Q: What is the target, and where does the binder sit?

A: The target is NifZ, a bacterial nitrogen fixation protein. A nanobody sits against a site made mostly of strands and loops, chiefly using its CDR3 loop. All structures and binding outcomes here are computed rather than measured.

Q: The target sequence is MKISRDSDVIEIDKEPVFDYGQKVRSSKNIRNDGTYRGKEIGEILVKKGDIGYVTSIGTFLQQFYIYGVDFYEQGNVVGMKAKELEPIEEESHA

The starting nanobody is EVQLQASGGGLVQAGGSLRLSCAASGRTSNIDDIAWFRQAPGKEREFVTAIEWSDGKTSYTDSVKGRFTISRDNAKNTVYLEMNSLKPEDTAVYYCATHSRIPGIPGIRYEFYQYWGQGTQVTVSS

Predicted structure:
Amino acid sequence: MKISRDSDVIEIDKEPVFDYGQKVRSSKNIRNDGTYRGKEIGEILVKKGDIGYVTSIGTFLQQFYIYGVDFYEQGNVVGMKAKELEPIEEESHA
Amino acid sequence: EVQLQASGGGLVQAGGSLRLSCAASGRTSNIDDIAWFRQAPGKEREFVTAIEWSDGKTSYTDSVKGRFTISRDNAKNTVYLEMNSLKPEDTAVYYCATHSRIPGIPGIRYEFYQYWGQGTQVTVSS
Repeated sequence: MKISRDSDVIEIDKEPVFDYGQKVRSSKNIRNDGTYRGKEIGEILVKKGDIGYVTSIGTFLQQFYIYGVDFYEQGNVVGMKAKELEPIEEESHA
Repeated sequence: EVQLQASGGGLVQAGGSLRLSCAASGRTSNIDDIAWFRQAPGKEREFVTAIEWSDGKTSYTDSVKGRFTISRDNAKNTVYLEMNSLKPEDTAVYYCATHSRIPGIPGIRYEFYQYWGQGTQVTVSS
């Protein structure tokens, strides 16, 4: 019960947690459910651990952000929720 | 805001044909596609077919390829689903749905479809 109630929080009242051009990693496998054009249904679009860059930020109604992420390893730009992404920290030693 | 009106369902014998319509109204200039989903009794809603609003590209789930054809009439803001060679397994409530365009994303996942029409029942008897 505890975690599911947090998912009802309106996200768009706050700044997006990821910014344009930010490097991110997917925490999910995403398959084409039929709605991703130019790919076969069931085809892998994003593998867990795939790295990409945020290229667009949209909204689902007035609730949460949809991040367009260019997962260059697979060659797909896929809409992702913040919960499905992890930031990749910049190298501070270089 | 976008409103969708699905219609054209009915009862048909196996091997028959039906044509569904999805009429769109409201702020249709910003939508990305019109997709059809269906839900049979006791099953989850599943993707059937979609047509891109801007360029007319189509996609189909494997079970309907060669039997179903999606098309659009830009003048009427209406999408049609021609269903041929219908089978009892095609029995379901059919829903059309759409979403607001997000630049740079070729398509969007099922859970991001924002606007849904009321369902129209298709029943295929043997």

With each chain numbered sequentially, how do S59Y and E111R fare together?

A: The design ranks far lower than the start, which remains the current lead. Binder S59, in CDR2, hydrogen-bonds to the backbone of target G34, and E111, in CDR3, forms a salt bridge with target K81 near the like-charged E84. The variant has no reliable pose. Tyrosine may crowd G34, or arginine may repel K81, but the effects cannot be separated.

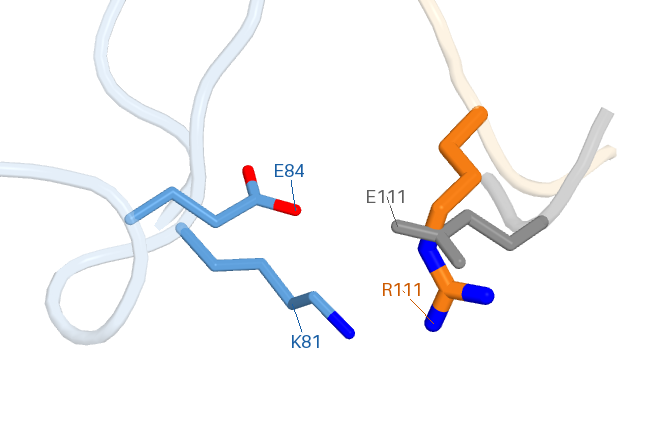
E111R laid onto the earlier pose near target K81 and E84, with the old side chain gray, the new one orange and target residues blue. Only one of the repeated predictions is pictured each time, with dashes for its possible hydrogen bonds; the discussion ignores those that don't recur across predictions.

Q: What does Q114V do in CDR3?

A: It makes a far poorer predicted binder. Glutamine hydrogen-bonds to the backbone of target T59 and rests against F60 and L61. Valine is short, branched and unable to make that bond, which may be why the complex becomes uncertain.

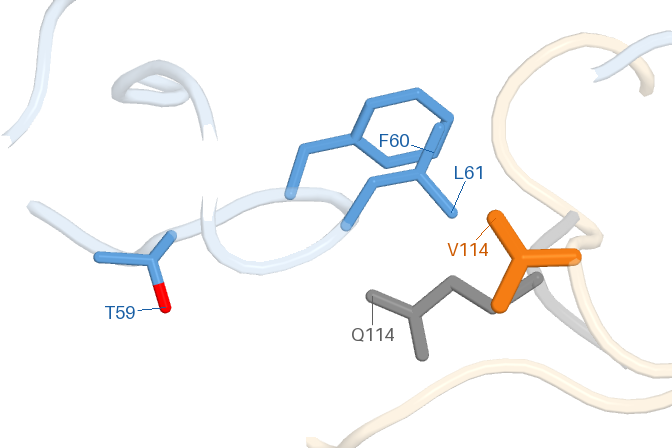
Q114V beside target T59, F60 and L61.

Q: And Q114N?

A: This ranks worse. Asparagine still meets target F60 and L61, but the T59 bond goes, as does the contact between binder Y115 and L61. The amide is retained on a shorter side chain, so reach probably matters.

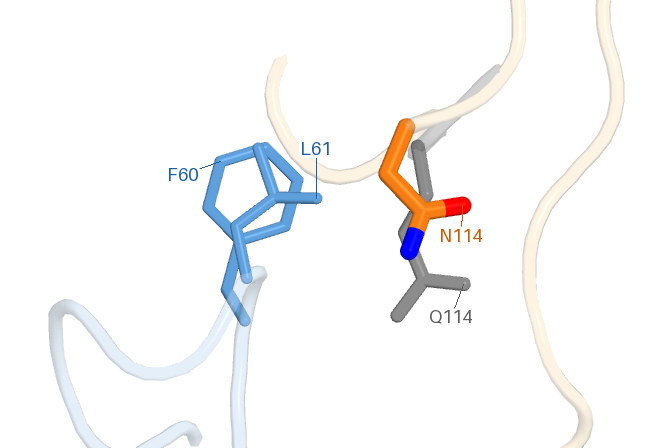
Q114N near target F60 and L61, with the old binder laid onto the new pose.

Q: How about E52R with E111M?

A: The pair ranks far lower. Binder E52, in CDR2, and E111 form salt bridges with target R37 and K81 respectively. Neither new side chain can do that, and no dependable pose emerges. Arginine facing R37 could also repel it, though neither replacement can be blamed alone.

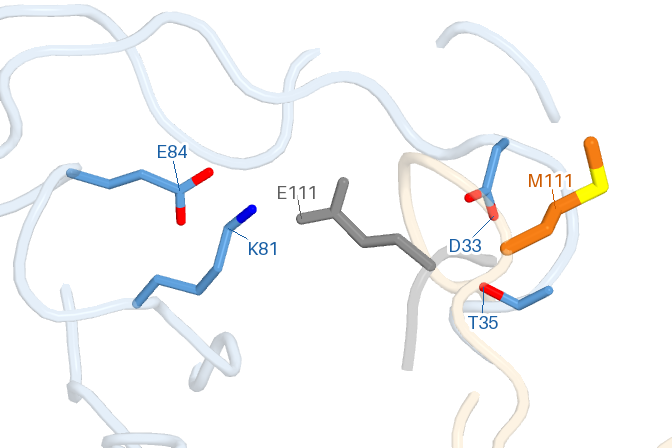
E111M laid onto the earlier pose near target D33, T35, K81 and E84.

Q: What happens with I102L in CDR3?

A: The ranking is about the same, so the current lead stays. Leucine keeps isoleucine's contact with target I66 and also reaches G58. Either hydrophobic shape seems to serve.

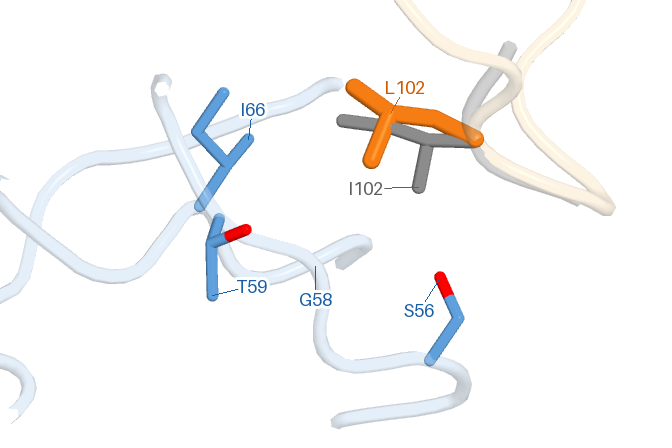
I102L among target S56, G58, T59 and I66.

Q: What about Y115I, at the end of CDR3?

A: It ranks far worse. Tyrosine lies against target L61, while the isoleucine variant cannot be placed with confidence. Being hydrophobic is apparently not enough, and the broad ring may matter.

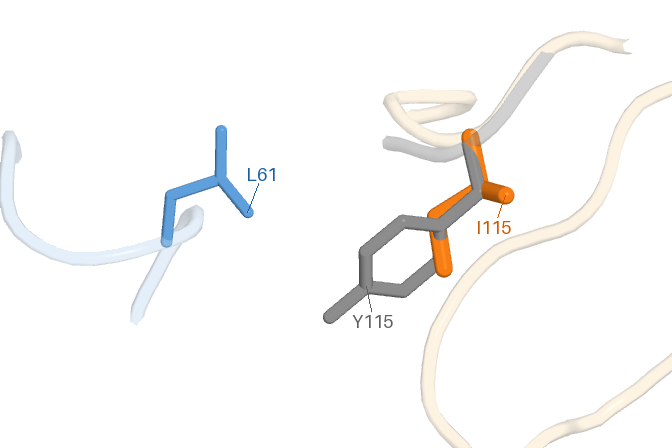
Y115I laid onto the earlier pose beside target L61.

Q: How does R109L in CDR3 compare?

A: The design is a far poorer predicted binder. Arginine leans on target I30, hydrogen-bonds to the G79 backbone and forms a salt bridge with E84. Leucine could supply only the nonpolar contact, which plausibly explains why its pose is unresolved.

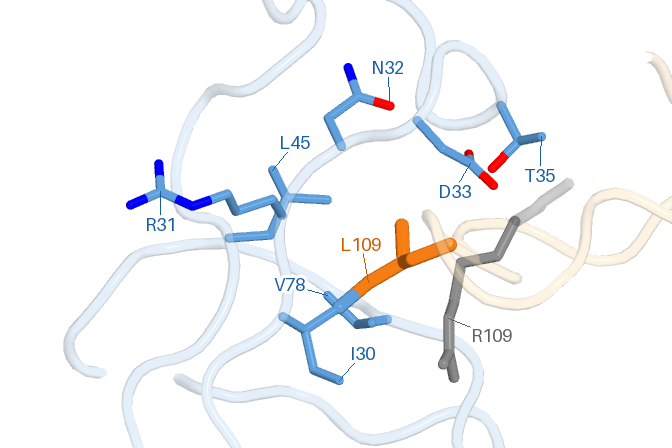
R109L near target I30, D33, T35 and V78.

Q: What comes of Q114E?

A: It ranks higher and becomes the current lead. Glutamate keeps the contacts with target F60 and L61, and its hydrogen bond goes to the backbone of L61 instead of T59. It has glutamine's reach, and its carboxylate probably suits a backbone NH. Together with the valine and asparagine results, this suggests a need for both length and a polar tip.

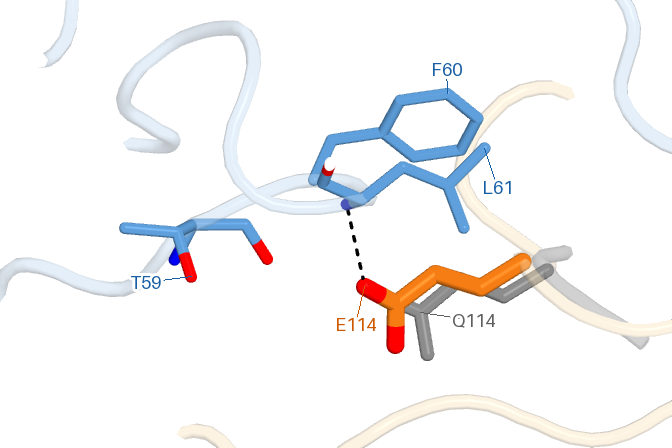
Q114E beside target T59, F60 and L61.

Q: With that carried forward, what does E111T do?

A: The design ranks far below the current lead. Threonine cannot form glutamate's salt bridge with target K81, and the pose becomes unreliable. With position 111 changed alone, the inference is that this bridge outweighs any repulsion from target E84.

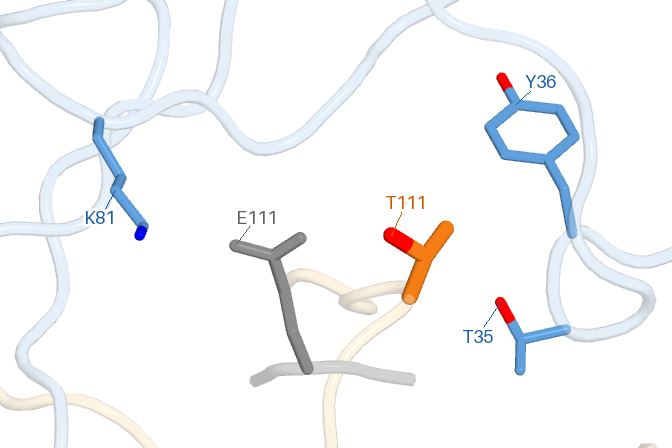
E111T laid onto the earlier pose near target T35, Y36 and K81.

Q: And Y113T, also in CDR3?

A: This ranks far worse, with no trustworthy pose. In the current lead, tyrosine only grazes target T35 and F60, so its contacts do not explain the drop. The ring might support the loop's own shape.

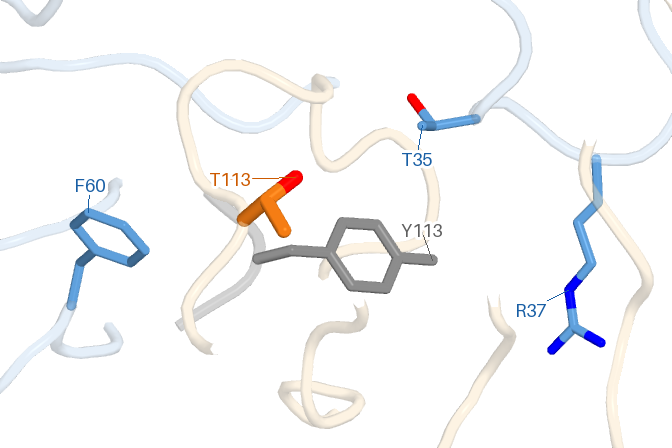
Y113T near target T35, R37 and F60.

Q: How do R109N and E114M fare together?

A: They give a far poorer predicted binder. Asparagine lacks the charge and length with which binder R109 engages target I30, G79 and E84, while methionine lacks the carboxylate that bonds to the L61 backbone. The complex is uncertain, and either loss could be responsible.

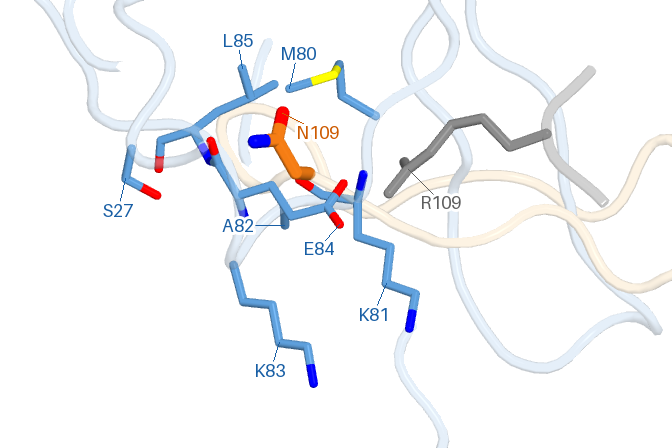
R109N laid onto the earlier pose near target M80, K81 and E84.

Q: What about R109G alone?

A: It ranks far lower. Glycine removes the side chain serving target I30, G79 and E84, and may loosen the loop, leaving no credible pose. Arginine's combined contacts seem worth its proximity to the like-charged target K28 in the current lead.

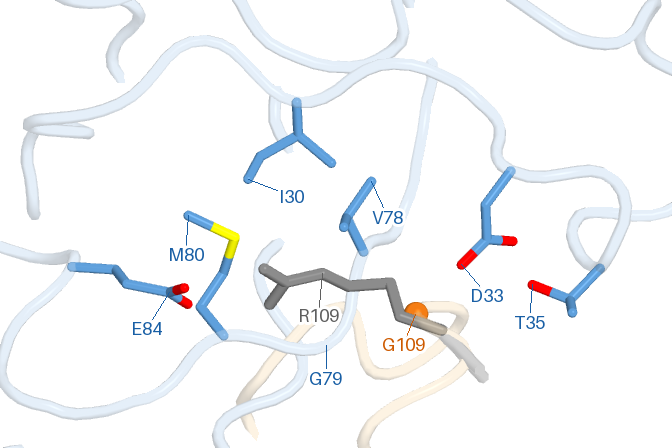
R109G laid onto the earlier pose near target I30, G79 and E84.

Q: What is the effect of Y115R?

A: The design ranks worse. Tyrosine sits against target L61, whereas arginine merely brushes it. A flexible, charged side chain probably covers leucine less well, and like the isoleucine result, this points to the ring.

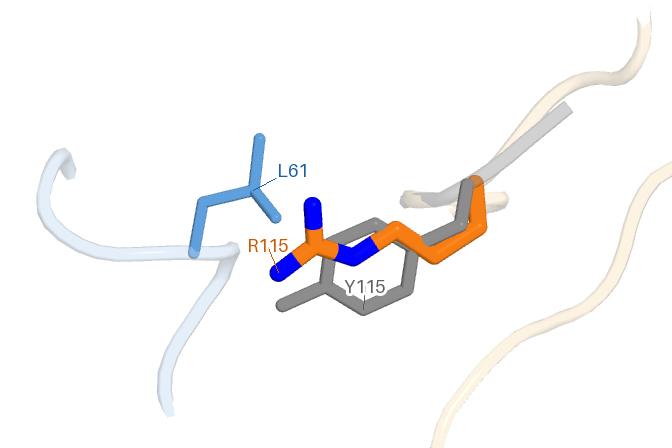
Y115R beside target L61.

Q: How does P106S in CDR3 do?

A: It is a poorer predicted binder. Proline touches target Y36 and V77, and serine keeps only Y36. The smaller nonpolar surface and freer backbone may both contribute.

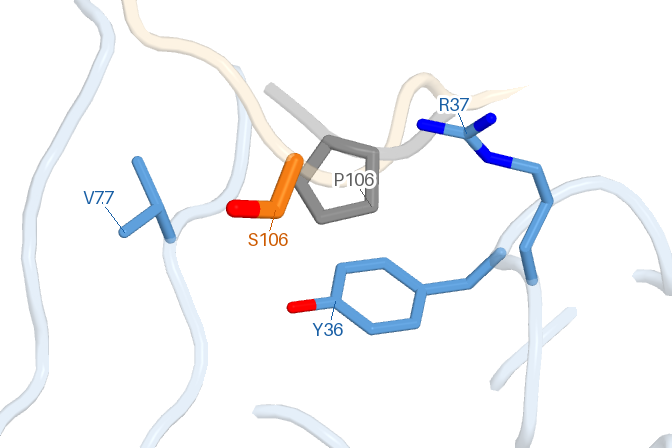
P106S near target Y36, R37 and V77.

Q: What about S100E with I108L, both in CDR3?

A: The pair ranks better and becomes the current lead. Binder position 100 has no consistent target contact before or after. L108 keeps the backbone hydrogen bond to target T35 and adds a contact with I66, a natural hydrophobic partner.

Elsewhere, binder D32 regains a salt bridge with target R37 seen in the starting design, and binder P106 gains a backbone-to-backbone bond with R37, while binder P103 loses its bond to target S56. The loop may be settling differently, but neither replacement can take the credit alone.

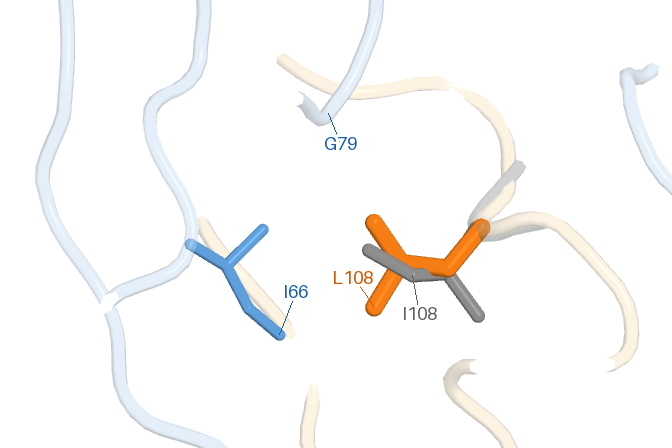
I108L near target I66 and G79.

Q: On that background, what does Y110M do in CDR3?

A: It ranks higher and takes over as the current lead. Both residues hydrogen-bond to target D33 through their own backbone, which needs no particular side chain. The contacts leave the gain unexplained.

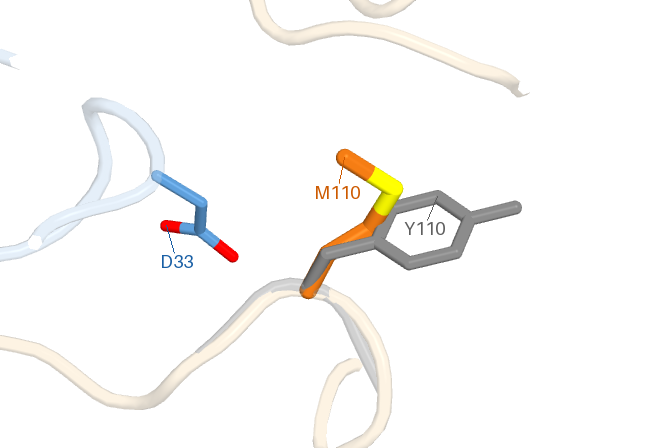
Y110M beside target D33.

Q: And I105L with E111D, both in CDR3?

A: This design ranks lower, so the current lead stays. Binder position 105 extends its contacts from target G68 to V77, V78 and G79, and binder M110 now touches D33. However, the shorter D111 loses the K81 bridge and only skims F60, and binder P106 loses its backbone-to-backbone bond with R37. The lost bridge is a plausible cause, consistent with E111T, but the replacements are not separated.

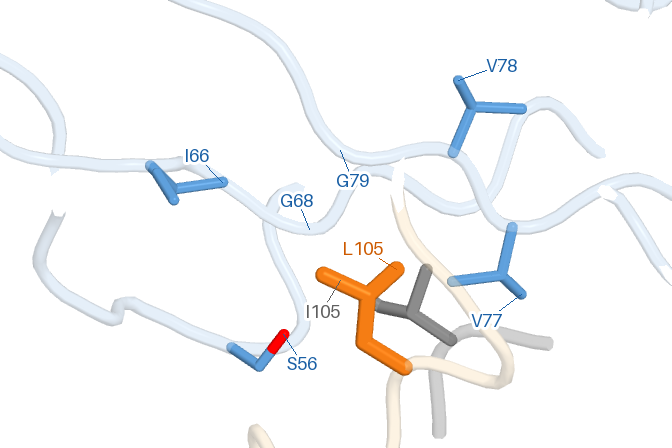
I105L among target I66, G68, V77, V78 and G79.

Q: Which design is best overall?

A: The one carrying S100E, I108L, Y110M and Q114E. It ranks far higher than the start and has a confidently predicted interface.

Its sequence is EVQLQASGGGLVQAGGSLRLSCAASGRTSNIDDIAWFRQAPGKEREFVTAIEWSDGKTSYTDSVKGRFTISRDNAKNTVYLEMNSLKPEDTAVYYCATHERIPGIPGLRMEFYEYWGQGTQVTVSS

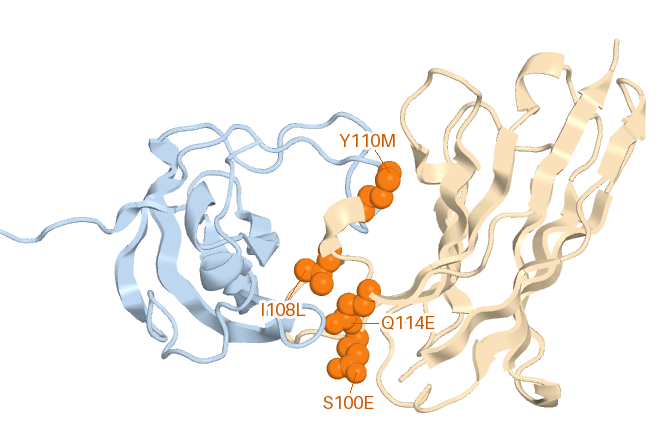
The final complex, with the target pale blue, the binder pale orange and side chains that differ from the start as orange spheres.

Q: What does this target want from a binder?

A: The predictions favor long, charged side chains in CDR3: R109 for target E84 and the G79 backbone, E111 for K81, and E114 for the L61 backbone. Binder D32, D33 and E52 surround target R37 with acids, though none is varied alone.

They also favor nonpolar cover, with proline at binder position 106 against target Y36, isoleucine or leucine at 102 against I66, and tyrosine at 115 against L61. Binder F112, never replaced, spans target F64, I66, G79 and K81. Tyrosine is preferred to threonine at binder 113 despite its light contact, methionine to tyrosine at 110, and E100 with L108 is favored as a pair.

The predictions discourage shortening the side chains at binder 109, 111 and 114, removing the charges at 109 and 111, or giving up the rings at 106, 113 and 115. Added contacts alone do not ensure a higher rank.